# A nanobody against an AsnC family regulator, mutation by mutation

The target is an AsnC family transcriptional regulator from Paracoccus, and the sequence used may cover just one domain of it.

Target sequence: MPDATDRRILRQLLADPGIANAELAERAGVTPASLWRRLERMRETGTIRATESRIDWRRLGYEVEVSLRFTLDKTDPRAFDDFIAAARRVPEVTEIQTFLGSVDLRLSVIARDMAHWQQIYRESILTLPHVTDSDALMLVSTIKDVQELPL

The binder is a nanobody with three binding loops, CDR1 to CDR3.

Starting sequence: QVQLVESGGGLVQAGGSLRLSCAASGRTDDIRIMGWFRQAPGKERESVAAIVWFDGRTHYADSVKGRFTISRDNSKNTVYLQMNSLKPEDTAVYYCAALVLRVSSYGGPSIYWGQGTQVTVSS

Predicted structure:
Amino acid sequence: MPDATDRRILRQLLADPGIANAELAERAGVTPASLWRRLERMRETGTIRATESRIDWRRLGYEVEVSLRFTLDKTDPRAFDDFIAAARRVPEVTEIQTFLGSVDLRLSVIARDMAHWQQIYRESILTLPHVTDSDALMLVSTIKDVQELPL
Amino acid sequence: QVQLVESGGGLVQAGGSLRLSCAASGRTDDIRIMGWFRQAPGKERESVAAIVWFDGRTHYADSVKGRFTISRDNSKNTVYLQMNSLKPEDTAVYYCAALVLRVSSYGGPSIYWGQGTQVTVSS
Repeated sequence: MPDATDRRILRQLLADPGIANAELAERAGVTPASLWRRLERMRETGTIRATESRIDWRRLGYEVEVSLRFTLDKTDPRAFDDFIAAARRVPEVTEIQTFLGSVDLRLSVIARDMAHWQQIYRESILTLPHVTDSDALMLVSTIKDVQELPL
Repeated sequence: QVQLVESGGGLVQAGGSLRLSCAASGRTDDIRIMGWFRQAPGKERESVAAIVWFDGRTHYADSVKGRFTISRDNSKNTVYLQMNSLKPEDTAVYYCAALVLRVSSYGGPSIYWGQGTQVTVSS
């Protein structure tokens, strides 16, 4: 359960993802020891993800990243399970999120270039089951934070 | 769940070679990247090499380029690290890691780690 101090730490991390721990502690008003314990607790509880995001997809030649939003036909009670199972089989899908609201699911997809994205879209995305609506957002830039500082 | 089993570590003289292996089992369909990290005593864990599982693209740390080669065996869900021209500075515990598809409905780690294998390079 993040307290007021944890929220201060999180705000500083969001504002400056590359901040050094000493400066983070100073800005959050905590000792370095307290910062370490709070960060470790937040990692253990899932408030902060592990630092696996240090693998930068663009360094591996993946220049295109797309966020896809889907609404499913929920009259079939298997709709979510079927969609998720199919999406898991797509190698270029790196994240699947579910929602309560007008959007039911979101996928993150990586591709080498636009031609590769179009191939993935035709062969793997258009075949996903139970879709009634979809929307694709091309990632142009990341302003808040890259995946290198998980929140 | 993904389990990673490393092998191939040991003691070798400077200039020698070792080949590390990492076999993945469990829900291997979710693996997107596999790689090797290392941690020397008193130092932070650092990336060594990574390979994108589905198309074989690779990345290497500058300190190992030209000496280390990462490869995969698609049929065995196994990655290898061929380490040539070893130096005392390469002494570390080497960890296999797998970056796995993240599904947010139920949490779980997006990176799975092996238990590590010791590599010692004597002068």

Residues are numbered sequentially along each chain, without an antibody numbering scheme. All structures and binding outcomes here are computed, not measured.

The target's site combines an exposed strand edge (Thr94 to Thr98), a neighbouring stretch from Arg88 to Val93, and a hydrophobic patch formed by Ile55, Trp57, Leu60 and Tyr62. Each variant is compared with the reference, the best design so far, which is initially the starting sequence.

## Ser105Met

In the binder's CDR3, Ser105 hydrogen-bonds to target Thr98. Introducing Ser105Met leaves predicted affinity about the same, and the reference stays.

Methionine rests against Thr98 instead, and the binder shifts slightly in its contacts elsewhere. Packing may compensate for the lost hydrogen bond.

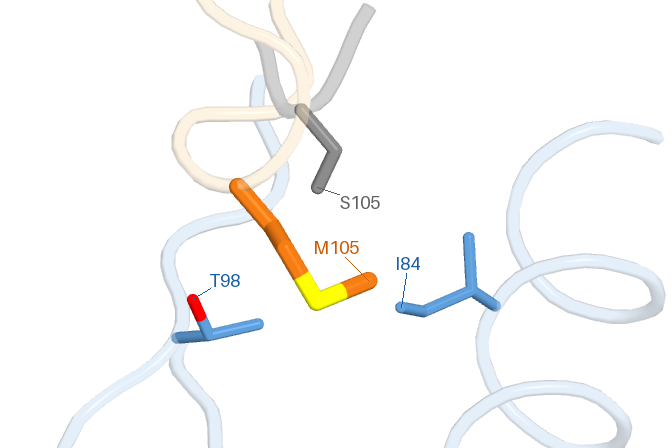
Ser105Met near target Ile84 and Thr98, with the old side chain gray, the new one orange and target residues blue. Dashes in these pictures mark polar contacts in a single prediction; only those that persist from model to model count as bonds in the text.

## Asp55Tyr/Ser105Arg

Binder Asp55, in CDR2, hydrogen-bonds to and packs against target Tyr62 and forms a salt bridge with target Arg112. Ser105 has its bond to target Thr98. This variant is predicted to bind much worse and is dropped.

No reliable bound arrangement emerges. Tyrosine removes a negative charge beside Arg112, a plausible cost, but the two mutations cannot be separated.

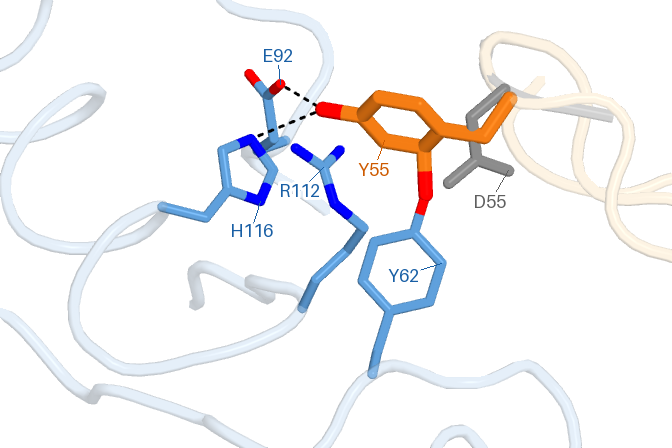
Asp55Tyr with target Tyr62, Glu92, Arg112 and His116.

## Asp30Glu/Val103Trp

The binder's Asp30, in CDR1, pairs with target Arg88, while Val103 in CDR3 sits against target Ile96. Against the reference, the computed outcome is negative for binding, so neither mutation is kept.

The variant's placement is uncertain. Glutamate preserves the charge with a longer reach, whereas tryptophan adds considerable bulk. Crowding is possible, though either change could be responsible.

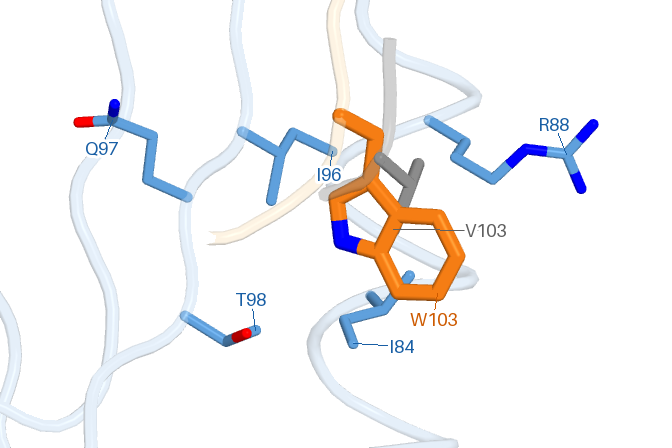
Val103Trp with target Ile84, Arg88 and Ile96 to Thr98.

## Asp55Ile

Binder Asp55, the partner of target Tyr62 and Arg112, now changes alone. The prediction is a sharp reduction in binding, and the reference stands.

The complex cannot be modelled with confidence. Isoleucine offers neither a charge nor a side-chain hydrogen bond. Together with the tyrosine variant, this suggests that the position needs a small polar acceptor.

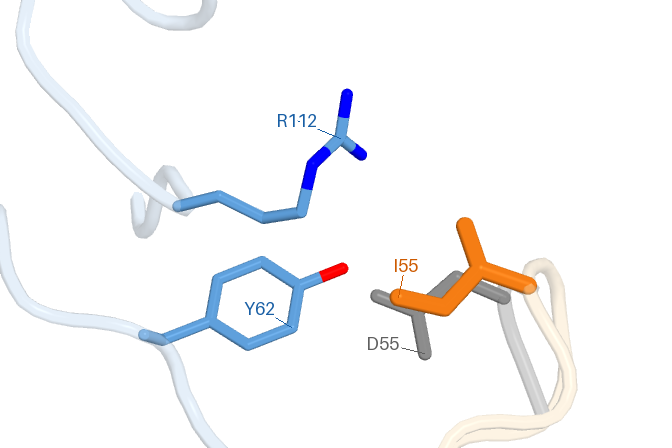
Asp55Ile beside target Tyr62 and Arg112.

## Arg32Tyr

Binder Arg32, in CDR1, hydrogen-bonds to the target backbone at Arg88, Val90, Pro91 and Val93, and leans on Pro91. Arg32Tyr leaves a much weaker predicted binder and is discarded.

No dependable binding geometry appears. Arginine's guanidinium group can donate hydrogen bonds to several carbonyl oxygens at once, which a tyrosine hydroxyl probably cannot replace.

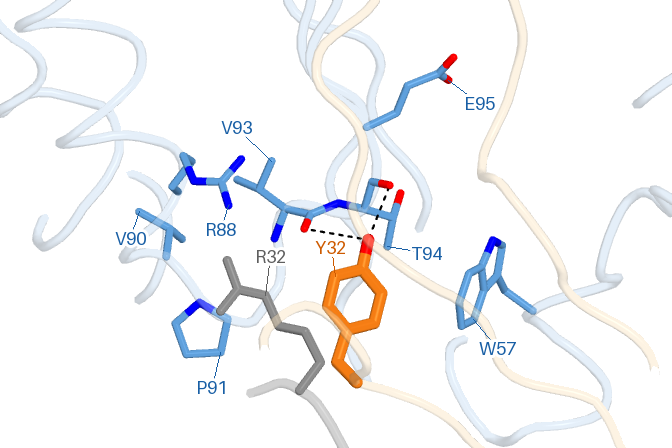
Arg32Tyr with target Trp57, Arg88, Val90, Pro91 and Val93 to Glu95.

## Ile33Leu/Gly107Ser

The binder's Ile33, in CDR1, packs against target Ile55 and Trp57. Gly107 in CDR3 makes no lasting contact. Adding these mutations is expected to tighten binding, and the variant becomes the reference.

Leu33 keeps the Trp57 contact, and Ser107 still has no steady partner. The binder repositions, bringing its Val52 against target Tyr62, Phe54 against target Ile110 and framework Arg45 against target Trp36. The gain may come from this broader fit, but neither mutation can claim it alone.

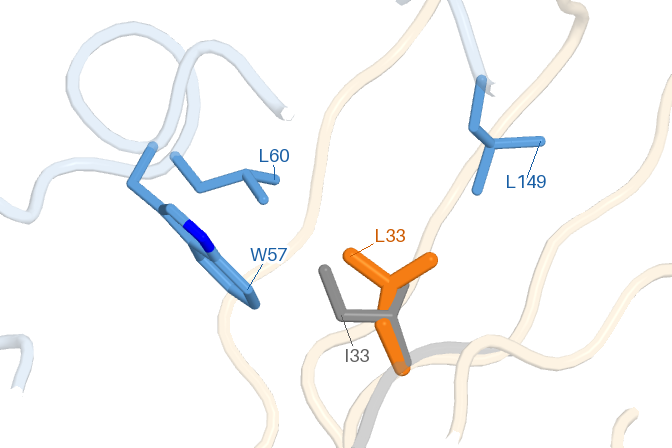
Ile33Leu with target Trp57, Leu60 and Leu149, the old binder superimposed on the new pose.

## Arg32Phe

In the new reference, binder Arg32 bonds to the target backbone at Arg88, Pro91 and Val93. Introducing Arg32Phe greatly lowers predicted affinity, so arginine stays.

The variant finds no convincing placement. Phenylalanine's side chain cannot donate a hydrogen bond, and the results with both aromatics suggest that ring packing is no substitute for arginine's polar network.

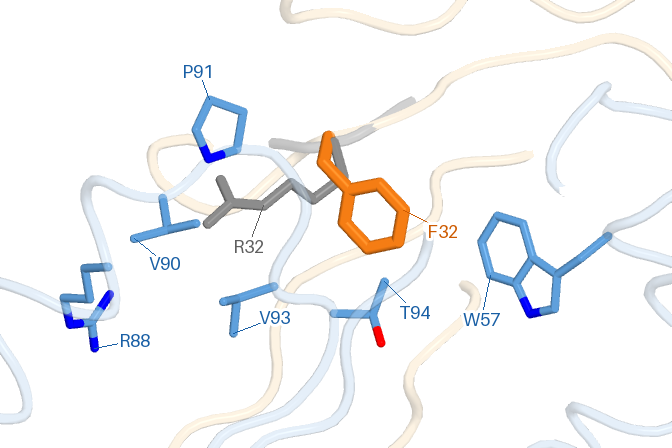
Arg32Phe with target Trp57, Arg88, Val90, Pro91, Val93 and Thr94.

## Leu101Phe

Binder Leu101, in CDR3, nestles among target Arg88 and Val93 to Ile96. The Leu101Phe variant is predicted to bind far worse and is set aside.

Its bound geometry is unresolved. Both side chains are hydrophobic, so shape is the likely issue: a rigid ring may not fit the space that leucine fills.

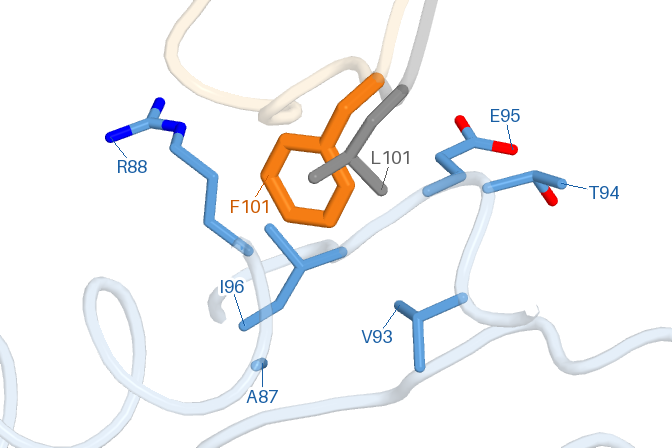
Leu101Phe among target Ala87, Arg88 and Val93 to Ile96.

## Ser110Leu

The binder's Ser110, in CDR3, only grazes target Ser53. The computed comparison goes against this variant, leaving the reference unchanged.

Leucine makes equally little contact, and binder Arg102 actually gains a salt bridge with target Glu52. The contacts do not explain the loss.

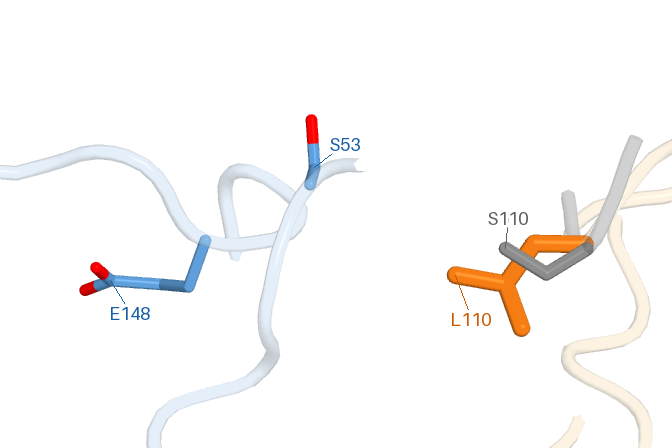
Ser110Leu near target Ser53 and Glu148.

## Leu33Ile/Ser110Tyr

Binder Leu33, which rests on target Trp57, reverts to isoleucine, while Ser110, at the fringe of target Ser53, becomes tyrosine. The prediction is reduced binding, and neither is retained.

Ile33 still meets Trp57. Tyr110 packs against target Glu52 and hydrogen-bonds to the Ser53 backbone, but the binder shifts and its Arg45 leaves target Trp36. New local contacts evidently need not improve the whole fit, though either mutation could be at fault.

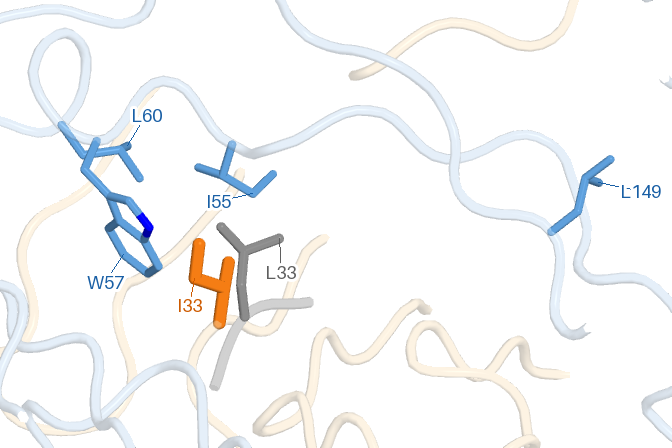
Leu33Ile with target Ile55, Trp57, Leu60 and Leu149.

## Pro109Leu

Binder Pro109, in CDR3, just brushes target Ala50. Pro109Leu gives a stronger predicted binder and becomes the reference.

Leu109 forms a backbone-to-backbone hydrogen bond with target Ser53. Proline lacks an amide hydrogen and restricts the chain, so replacing it probably frees the loop to pair this way. As the binder resettles, its Val103 reaches target Ile84, and its Arg102 gives up contacts with target Thr94 and Glu95 while gaining a salt bridge to Glu52.

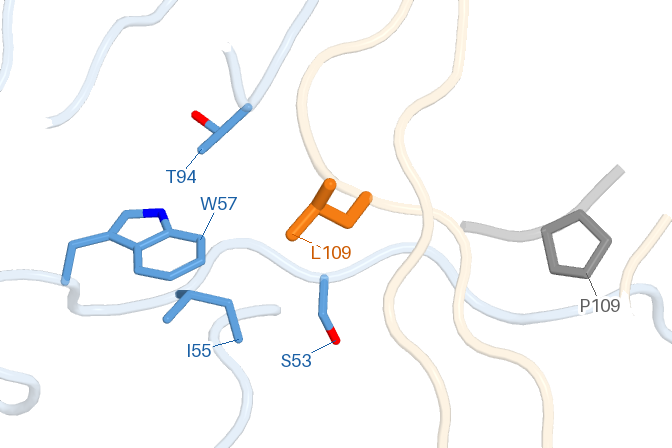
Pro109Leu with target Ser53, Ile55, Trp57 and Thr94, the old binder superimposed on the new pose.

## Arg57Lys/Val103Thr

The binder's Arg57, in CDR2, lies against target Tyr62, close to the similarly charged Arg112. Binder Val103 packs against target Ile84 and Ile96. Adding this pair is expected to weaken binding substantially, so it is dropped.

Lys57 bonds to the target's Leu60 backbone instead of packing on Tyr62. Thr103 loses both isoleucines and only skims target Arg88. Threonine matches valine's size, but its hydroxyl may suit that greasy surface poorly. Either loss of packing could matter.

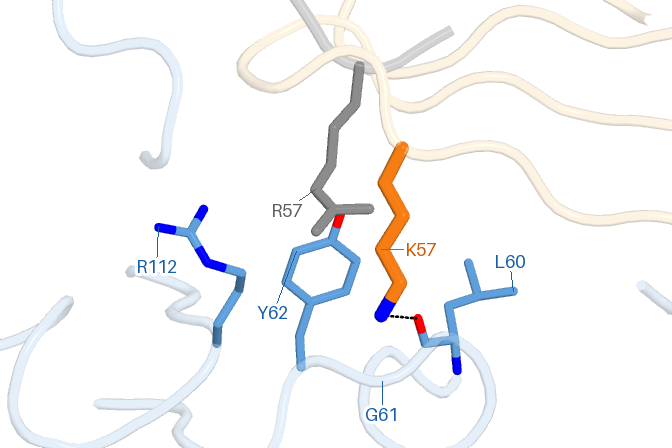
Arg57Lys with target Leu60, Gly61, Tyr62 and Arg112.

## Ser105Pro/Tyr106Arg

Binder Ser105 now uses its backbone to hydrogen-bond to target Gln97, which the adjacent Tyr106 scarcely reaches. Introducing these mutations lowers predicted affinity severely, and the reference holds.

Pro105 has no stable contact, and Arg106 sits near target Arg49. A constrained backbone and repulsion between positive charges are both plausible causes.

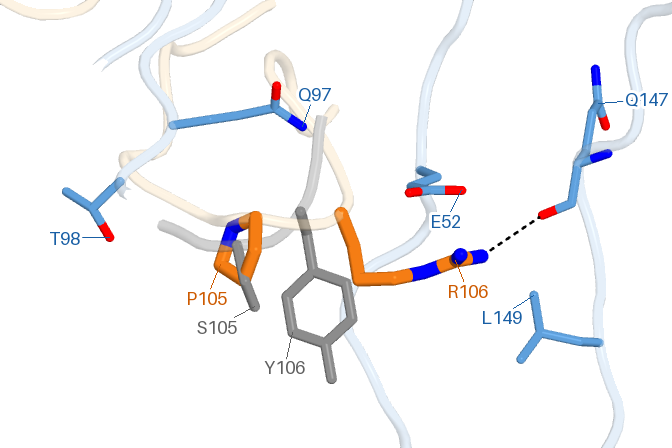
Ser105Pro/Tyr106Arg with target Glu52, Gln97, Thr98, Gln147 and Leu149.

## Arg102Tyr/Ser104Leu

In the binder's CDR3, Arg102 forms a salt bridge with target Glu52, and Ser104 pairs its backbone with target Ile96 and Thr98. This variant is predicted to bind much worse and is not kept.

Tyr102 packs against target Glu52 and Glu95 and pairs with the Thr94 and Ile96 backbone. Leu104 keeps the Ile96 bond and touches Gln97, but loses Thr98. Binder Val103 and Ser105 also lose contacts, so the loop may sit less well along the strand.

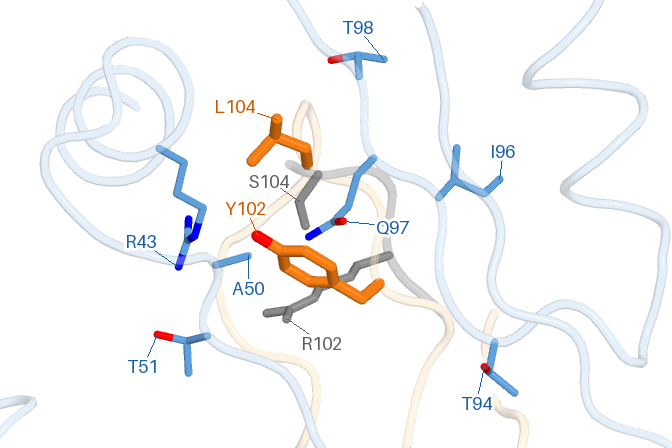
Arg102Tyr/Ser104Leu with target Arg43, Ala50, Thr51, Thr94 and Ile96 to Thr98, the old binder superimposed on the new pose.

## Phe54Pro/Ser104Ala

Binder Phe54, in CDR2, contacts target Tyr62, Pro91, Glu92 and Ile110, while Ser104 pairs with the target strand. The computed outcome is strongly negative for binding, so the reference remains.

Ala104 preserves the backbone bonds, whereas Pro54 no longer reaches Tyr62 or Ile110. Losing the aromatic ring is the more visible explanation, although it is not tested alone.

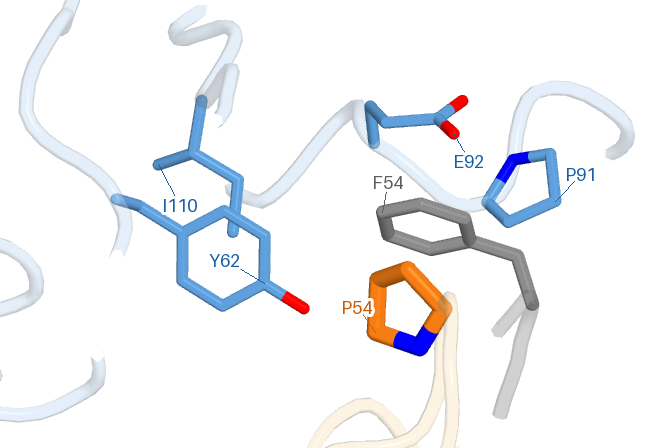
Phe54Pro with target Tyr62, Pro91, Glu92 and Ile110.

## Leu99Ala/Tyr106Glu

The binder's Leu99, in CDR3, packs against target Ile55 and Leu149, and Tyr106 lightly touches target Gln97. The prediction is enhanced binding, making this variant the reference.

Ala99 has only marginal contact with Ile55, and Glu106 with Gln97. However, binder Leu33 now packs against target Ile55 and Leu60. The smaller alanine may let it settle closer, though glutamate's charge could also contribute.

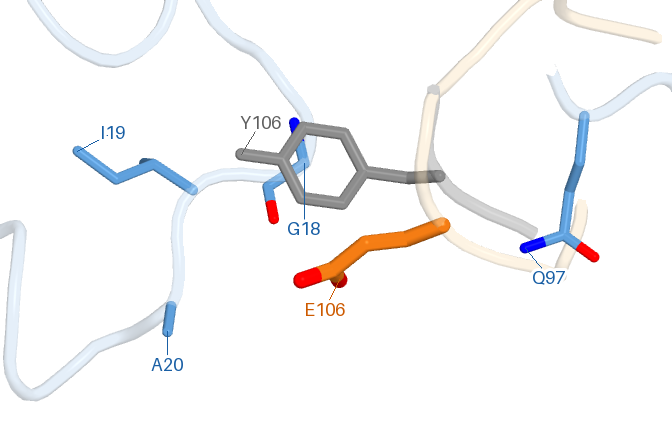
Tyr106Glu with target Gly18, Ile19, Ala20 and Gln97.

## Ser105Thr/Ser110Asp

Binder Ser105 has its backbone bond to target Gln97, and Ser110 is now in slight contact with target Thr51. The pair yields a stronger predicted binder and is carried forward.

Thr105 keeps the bond, while Asp110 has no regular partner. The binder shifts, packing its Arg45, Ala99 and Ile111 against target Trp36, Ile55 and Glu52, respectively. Its Arg102 loses the Glu52 salt bridge, which therefore seems dispensable. The benefit appears indirect and cannot be assigned to either mutation.

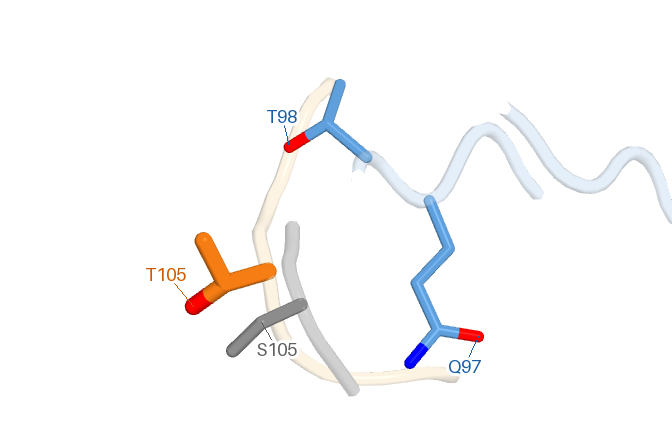
Ser105Thr beside target Gln97 and Thr98, the old binder superimposed on the new pose.

## The resulting design

The best design overall carries Ile33Leu/Leu99Ala/Ser105Thr/Tyr106Glu/Gly107Ser/Pro109Leu/Ser110Asp. It is predicted to bind far better than the starting nanobody, with a confidently modelled interface.

Final sequence: QVQLVESGGGLVQAGGSLRLSCAASGRTDDIRLMGWFRQAPGKERESVAAIVWFDGRTHYADSVKGRFTISRDNSKNTVYLQMNSLKPEDTAVYYCAAAVLRVSTESGLDIYWGQGTQVTVSS

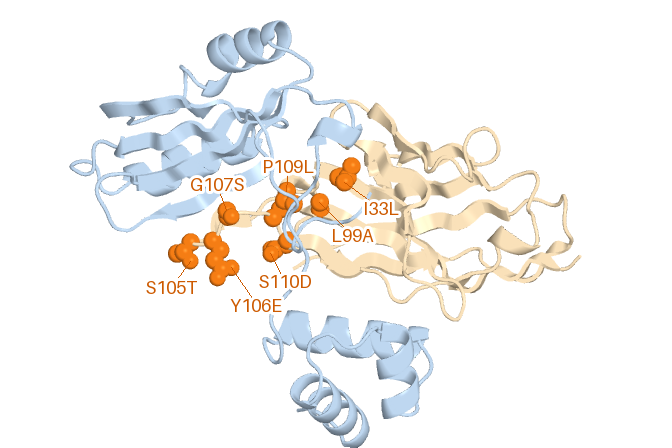
The final complex, with the target pale blue, the binder pale orange and side chains that differ from the start as orange spheres.

## What this target wants from a binder

The predictions favor arginine at binder position 32 to engage the target backbone around Pro91, aspartate at 55 to hydrogen-bond to target Tyr62, and leucine at 101 beside the target strand. Single mutations support each choice. Paired mutations more tentatively favor keeping binder Phe54 and Arg57 against target Tyr62, Val103 against target Ile84 and Ile96, and Asp30 opposite target Arg88.

They also favor a CDR3 whose backbone can pair with the target, through a small residue at 104 along Ile96 and Thr98 and leucine in place of proline at 109 beside Ser53. Binder Leu33 with Ala99 appears to suit the hydrophobic patch around target Ile55, and binder framework residues Arg45, Tyr95 and Trp113 extend the modelled interface onto target Trp36.

The changes to avoid, on these predictions, are aromatics at binder positions 32 and 101, hydrophobic replacements at 55, and bulky hydrophobic residues at 110. Proline at 54 or 105, arginine at 106, and tryptophan or threonine at 103 are also suspect, although each appears only alongside another mutation.